Interviewer: The target is the UPF0235 protein SAMN02745219_00670 from Eubacteriales, and the binder is a 92-residue minibinder.

Target sequence: MIFLLEEKGAVVFKVRVQPRAARNELAGVFEDALKVRLTAPPVGGEANEACRDFFARLLGVPRARVEIVTGHAGRNKLVRVQGVSVEKVRSLMSAQR

Starting binder: QKLSKEDKEELESMIKVIEKMRKRREGIEKAKELLEIARRKFGKYKIDFEGLERFIEKNNEDKFVNLFLSFFIWMIKDKIEELEEEEKKKKQ

Predicted complex (target, then binder):
């Protein structure tokens, strides 16, 4: 049960980041957010860029269509992805690699 | 930074106010006012109010207010937890 907002062909959702992980992977759901593990360190914006790259690859869109809307400085982030359906994002709740 | 008992109680009260705003479906101007109050009272705790301000300004429509308030609550709760964990470490 993740919180999703659909707007003009984009989907906005909450992401909880665990940095310095062994690999980039979906880690289930934390409250109403997708939890992700990222190898990037939590400093210098590297986690933000890693998050953008991860969702771009996972959802099959160019990185330019993935935006960190807010939460740049923390582990709780609001992410917007253009050119995806709500169903595509919701399917990530059950994907666990 | 220590999270005083008084400040913790005020932050938890702020969460209750935000929850009421969501139930009442209050508009974007009330949300901005609450953000300003929180920024002024709790700025010392390094909650990312700038990020929240950018979100609500970029998405200046009532339909985004519920998402904004949800994220606002989430950031407050996370900061409370972070500060309490740090305080416990220092006491041990």
């Amino acid at each position: 049960m993740i919180f999703l907002l659909e707007e003009k062909g984009a989907v906005v959702f909450k992401v909880r980041v665990q940095p310095r992980a062994a690999r980039n992977e979906l880690a289930g759901v934390f409250e109403d957010a997708l939890k992700v593990r990222l190898t990037a360190p939590p400093v210098g914006g590297e986690a933000n860029e890693a998050c953008r790259d991860f969702f771009a690859r996972l959802l099959g869109v160019p990185r330019a269509r993935v935006e960190i809307v807010t939460g740049h400085a923390g582990r709780n982030k609001l992410v917007r992805v253009q050119g995806v359906s709500v169903e595509k994002v919701r399917s990530l709740m059950s994907a666990q690699r | 930074q220590k999270l005083s008992k008084e400040d913790k109680e005020e932050l938890e009260s702020m969460i209750k106010v935000i929850e009421k705003m969501r139930k009442r479906r209050e508009g974007i101007e009330k949300a901005k006012e609450l953000l300003e109050i929180a920024r002024r009272k709790f700025g010392k705790y390094k909650i990312d109010f700038e990020g929240l301000e950018r979100f609500i300004e970029k998405n200046n429509e009532d339909k985004f207010v519920n998402l904004f308030l949800s994220f606002f609550i989430w950031m407050i709760k996370d900061k409370i937890e972070e500060l309490e964990e740090e305080e416990k470490k220092k006491k041990q």

Where do they meet?

Designer: Mainly the binder's third and fourth helices lie against several target strands and the target loop from G71 to R75. All structures and binding outcomes here are computed, not measured.

Interviewer: What does F to L at position 55 of the binder do?

Designer: F55, in helix 3, rests against the target's V69, T70 and L78. Predicted binding is about the same, so the starting design remains the current lead. Leucine keeps only the L78 contact, suggesting the ring's extra reach adds little.

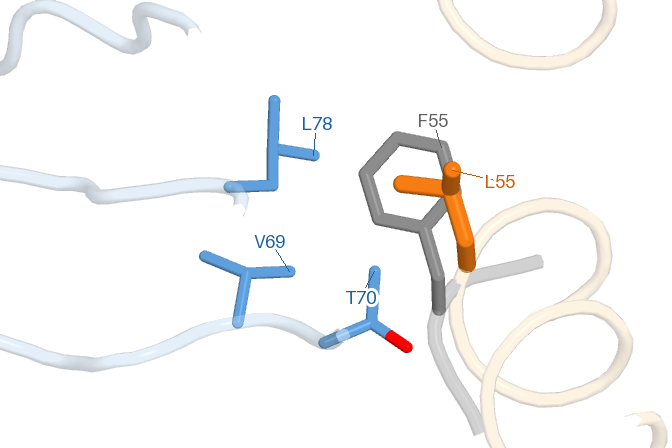
F to L at position 55, with the old side chain gray, the new one orange, and target V69, T70 and L78 blue. Throughout, dashed lines are the polar contacts of just the one model drawn; some don't hold up in repeat predictions, and the text doesn't count them.

Interviewer: And F to M at position 64?

Designer: F64, in helix 4, touches the target's L5 and E7. The modelled interaction hardly changes. Methionine still reaches L5, which may be all this position needs.

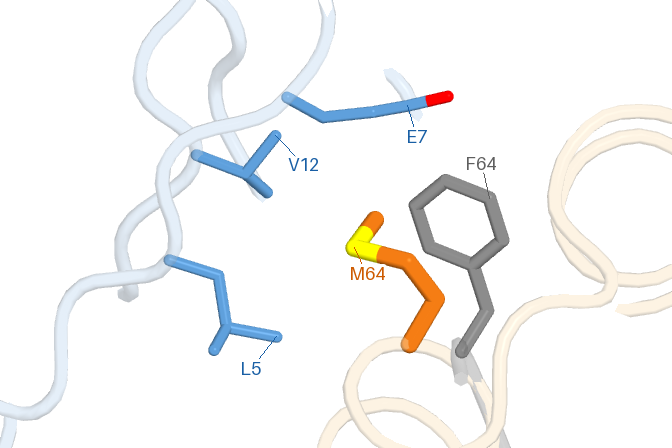
F to M at position 64, with target L5, E7 and V12.

Interviewer: What about K to L at position 58?

Designer: K58, in helix 3, forms a salt bridge with target E67 but sits near the positive target R80. The calculation has no real preference. Leucine makes no lasting contact, so losing an attraction and a repulsion together may even out.

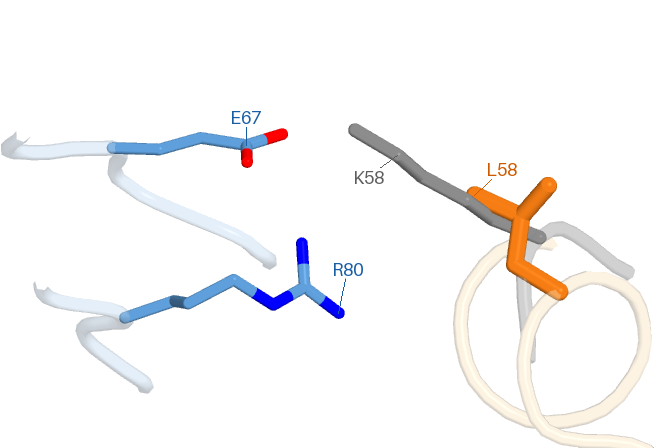
K to L at position 58, with target E67 and R80.

Interviewer: How does F to W at position 71 fare?

Designer: F71, in helix 4, lies against the target's K14, T70, G71, N76, K77 and L78. This candidate is predicted to bind more weakly. It has no reliable placement on the target; perhaps the larger ring crowds the site.

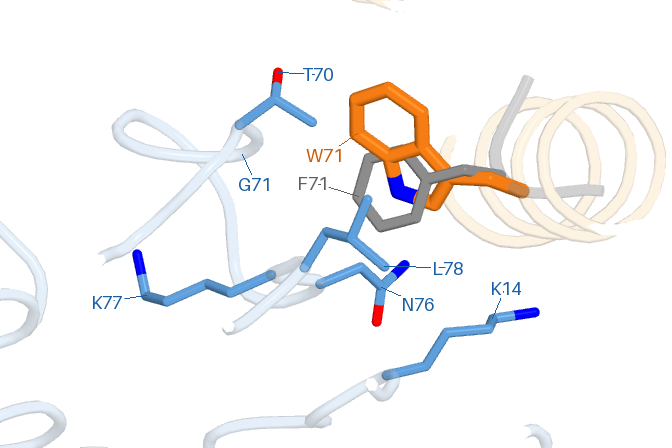
F to W at position 71, with target K14, T70, N76 and L78.

Interviewer: And F to D at position 71?

Designer: Replacing that same ring with aspartate is disfavored by the calculation. The binding arrangement is uncertain, but burying a charge where a nonpolar group sat is probably costly.

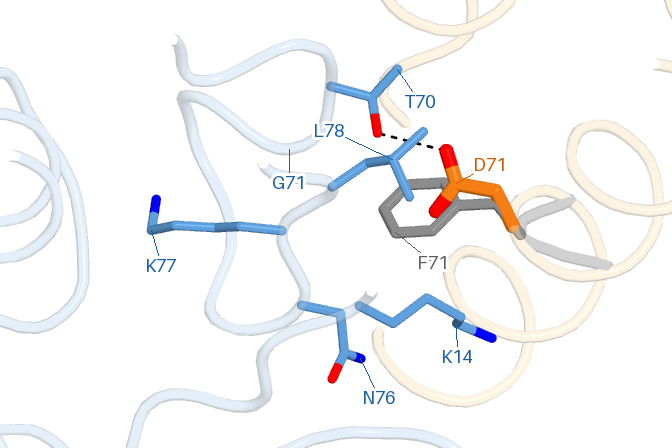
F to D at position 71, with target K14, T70, N76 and L78.

Interviewer: What happens with D to Y at position 78?

Designer: The binder's D78, in helix 4, forms salt bridges with target R16 and R75. The modelled interaction gets weaker. No dependable complex emerges, and the likely cost is losing the negative charge that paired with those arginines.

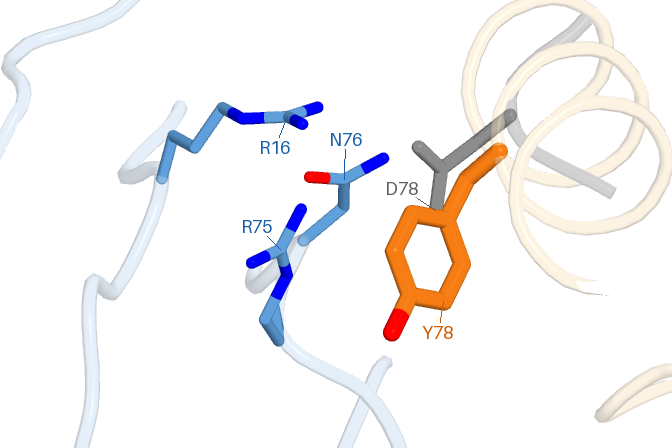
D to Y at position 78, with target R16, R75 and N76.

Interviewer: And R to N at position 54?

Designer: R54, in helix 3, hydrogen bonds to target H72. Predicted binding stays level. Asparagine has no steady partner, so that bond seems dispensable.

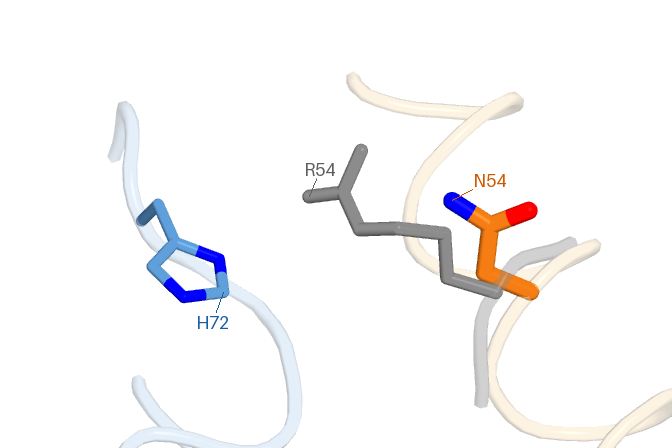
R to N at position 54, with target H72.

Interviewer: What about F to V at position 71?

Designer: This again replaces the ring lying among target K14, T70, G71 and N76 to L78. The candidate is predicted to bind far more tightly and becomes the current lead. Valine touches target F3 and L78, and the binder shifts. Its loop residue D48 now rests against and hydrogen bonds to target T70, while its F64 loses target E7 and its L67 loses target V12 and L78. Given the tryptophan and aspartate results, a small nonpolar side chain probably lets the binder settle into a better fit.

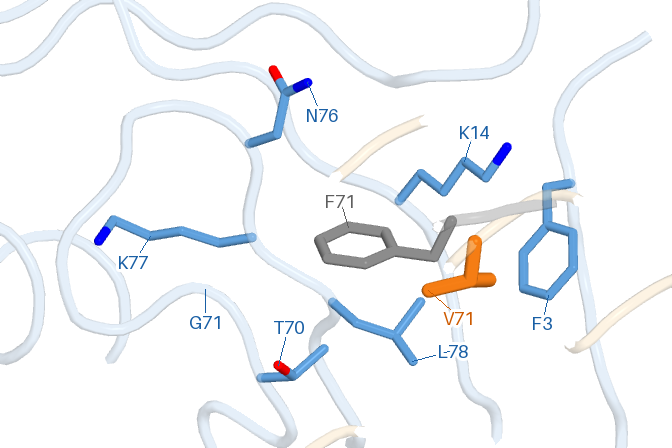
F to V at position 71, with target F3, K14, T70 and L78.

Interviewer: On that design, what does S to D at position 70 do?

Designer: The binder's S70, in helix 4, only grazes target F3 and K14. The modelled interaction gets stronger, and the edit is carried forward. Aspartate forms a salt bridge with K14, which apparently outweighs having the negative target D32 nearby.

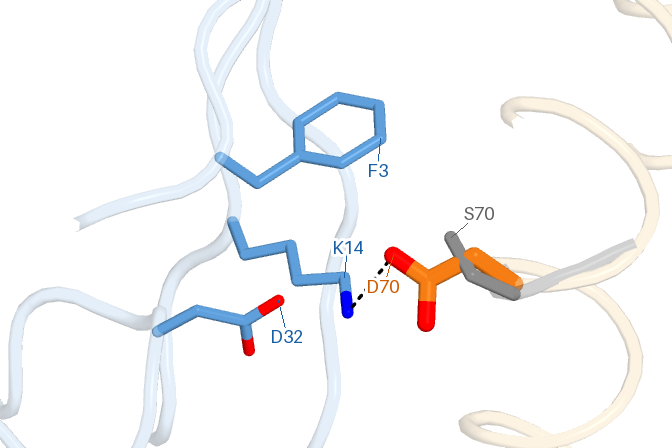
S to D at position 70, with target F3, K14 and D32.

Interviewer: And G to R at position 51?

Designer: G51, in helix 3, lightly brushes target V69 and T70. This candidate is predicted to bind far worse. Arginine leans on and hydrogen bonds to target H72, but the binder moves and its D48 loses its hold on target T70. Having no side chain may be what lets glycine bring this region close.

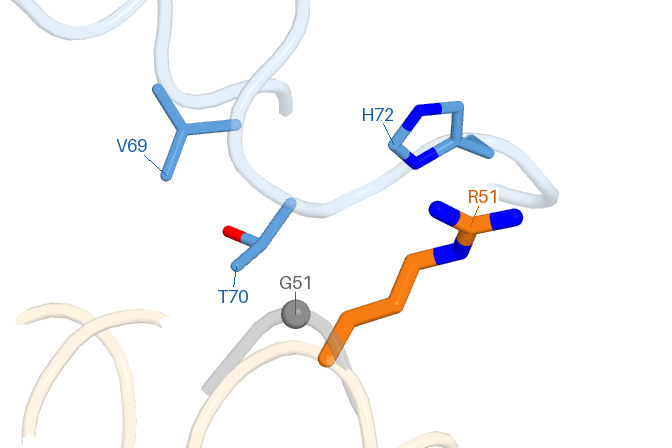
G to R at position 51, with target V69, T70 and H72.

Interviewer: How about M to Q at position 75?

Designer: The binder's M75, in helix 4, contacts target T70, G71 and N76. The calculation rates the two alike, so methionine stays. Glutamine keeps T70 and hydrogen bonds to the N76 backbone, possibly trading packing for a polar contact of similar worth.

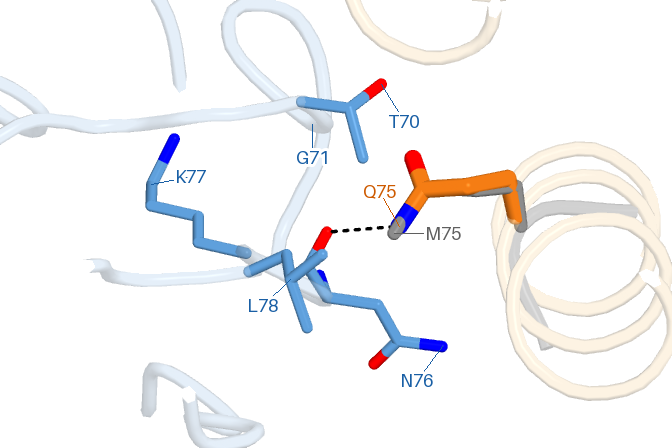
M to Q at position 75, with target T70, G71 and N76.

Interviewer: What does F to L at position 55 do in the current lead?

Designer: Here F55 touches target L5, V69 and L78. The edit is favored by the calculation and joins the current lead. Leucine keeps V69 and L78, and the binder's W74 gains contact with target L78. The edit was neutral in the starting design, so the smaller side chain may suit the shifted arrangement in particular.

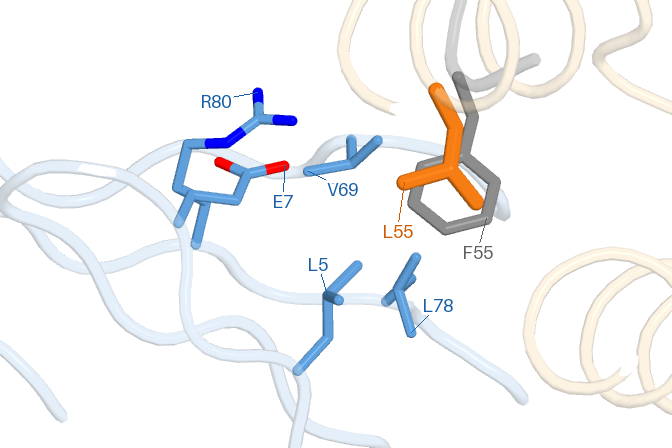
F to L at position 55, with target L5, V69 and L78.

Interviewer: With that leucine in place, what about G to R at position 51?

Designer: G51 still just skims target V69 and T70. The modelled interaction again gets much weaker. This time the binder cannot be placed with confidence, consistent with there being too little room for arginine.

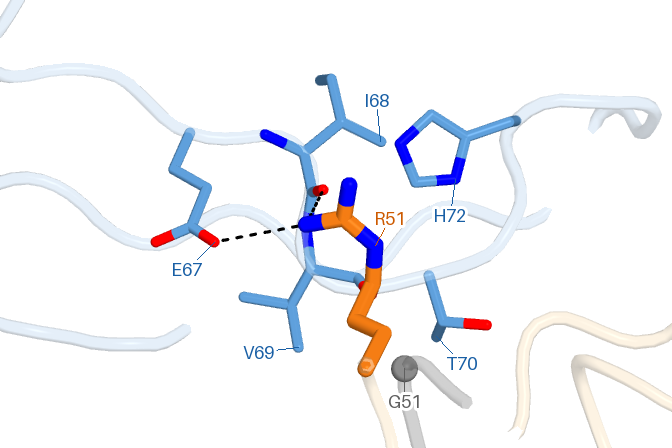
G to R at position 51, with target E67, V69, T70 and H72.

Interviewer: And K to I at position 8?

Designer: K8, in helix 1, has no stable contact with the target. Predicted binding is essentially unchanged, and lysine stays. Isoleucine makes none either, as expected away from the interface.

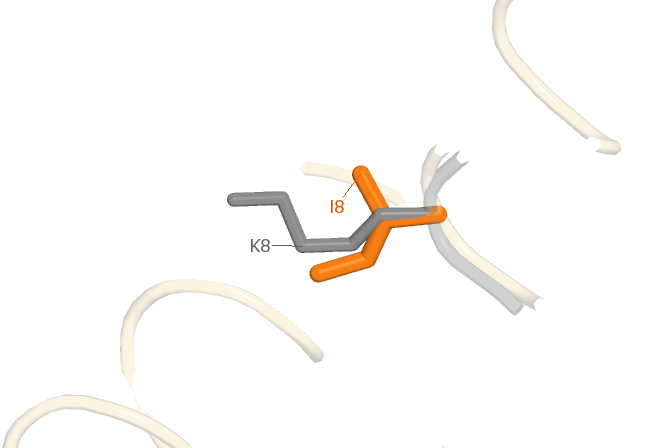
K to I at position 8, with no target residue near enough to draw.

Interviewer: What about D to E at position 78?

Designer: The binder's D78 now pairs with target R16, and it nestles against target R75 and N76, hydrogen bonding to their backbone. The candidate is predicted to bind more weakly. Glutamate keeps those backbone bonds and adds contact with target G74, but loses the R16 salt bridge. Its extra carbon probably puts the charge out of position.

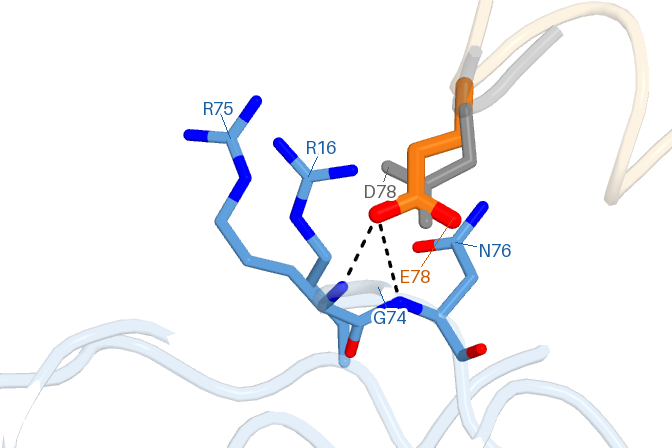
D to E at position 78, with target R16, G74, R75 and N76.

Interviewer: How does W to D at position 74 fare?

Designer: The binder's W74, in helix 4, spreads across target K14, V15, N76, K77 and L78, with a backbone hydrogen bond to N76. The edit is strongly disfavored by the calculation. There is no trustworthy structure to inspect, but a small charged group is unlikely to replace that broad surface.

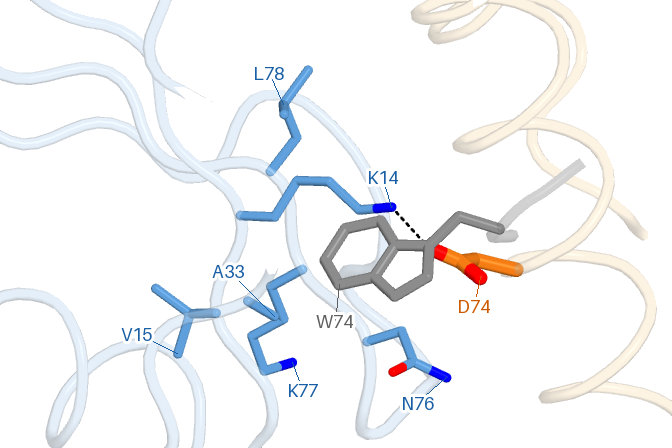
W to D at position 74, with target K14, V15, N76 and L78.

Interviewer: And D to N at position 48?

Designer: D48, in a binder loop, touches target T70, makes a backbone hydrogen bond with it, and hydrogen bonds to target H72. The modelled interaction gets far weaker. Asparagine holds no steady contact, the binder's L55 loses target V69 and L78, and its W74 loses the bond to target N76. Since the shapes are so similar, the carboxylate itself seems to anchor this edge.

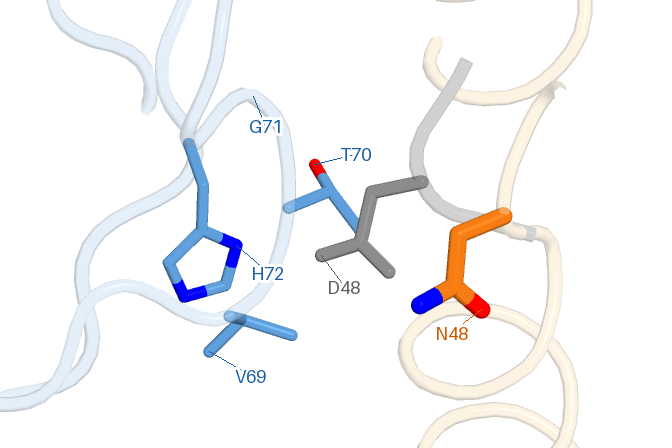
D to N at position 48, with target V69, T70, G71 and H72.

Interviewer: What does D to Y at position 70 do?

Designer: The binder's D70 has its salt bridge to target K14, near target D32. This candidate is predicted to bind much worse. Its placement is unresolved; tyrosine removes the charge pair and may also be too bulky.

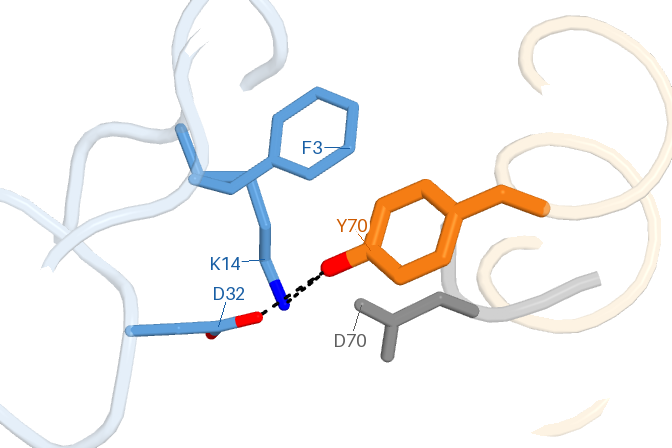
D to Y at position 70, with target F3, K14 and D32.

Interviewer: And W to F at position 74?

Designer: The tryptophan covers target K14, V15 and N76 to L78, bonding to N76. With phenylalanine, the design is predicted to bind far more weakly. No convincing complex appears. Together with the aspartate result, this suggests that tryptophan's size, and perhaps its ring NH, matters beyond simply being aromatic.

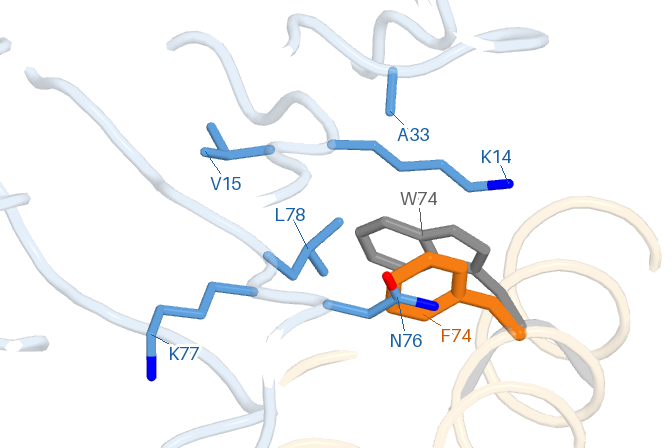
W to F at position 74, laid onto the earlier design's pose, with target K14, V15, N76 and L78.

Interviewer: Which design comes out best overall?

Designer: The one combining F to V at position 71, S to D at position 70 and F to L at position 55. It is predicted to bind far better than the start, with a confidently modelled interface.

Its sequence: QKLSKEDKEELESMIKVIEKMRKRREGIEKAKELLEIARRKFGKYKIDFEGLERLIEKNNEDKFVNLFLDVFIWMIKDKIEELEEEEKKKKQ

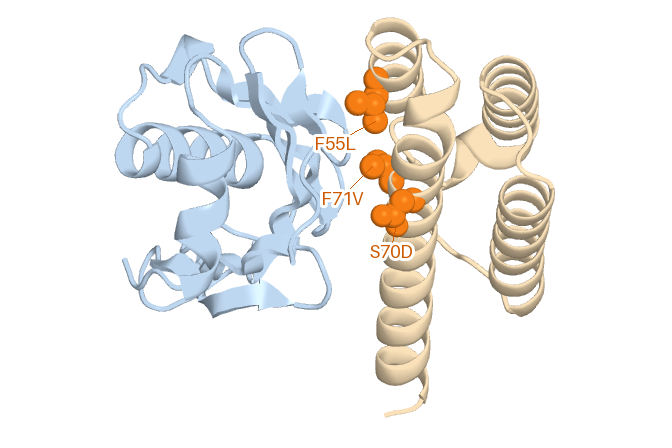
The whole final complex, with the target pale blue, the binder pale orange, and side chains that differ from the start as orange spheres.

Interviewer: So what does this target want from a binder?

Designer: The predictions favor a nonpolar center around target L78, made of the binder's broad tryptophan at 74, a small valine at 71 and, in that setting, leucine at 55. Around it they favor well-placed binder aspartates: D48 at target T70 and H72, D70 at target K14, and D78 at target R16 and the backbone of target R75 and N76. Binder positions 8, 54, 58, 64 and 75 each tolerate the one replacement tried.

The things to avoid in the binder are arginine in place of glycine at 51, a large ring or aspartate at 71, and tyrosine at 70 or 78. Even close relatives are disfavored at the key positions, namely asparagine at 48, phenylalanine at 74 and glutamate at 78, so charge, size and reach all appear to need a close match.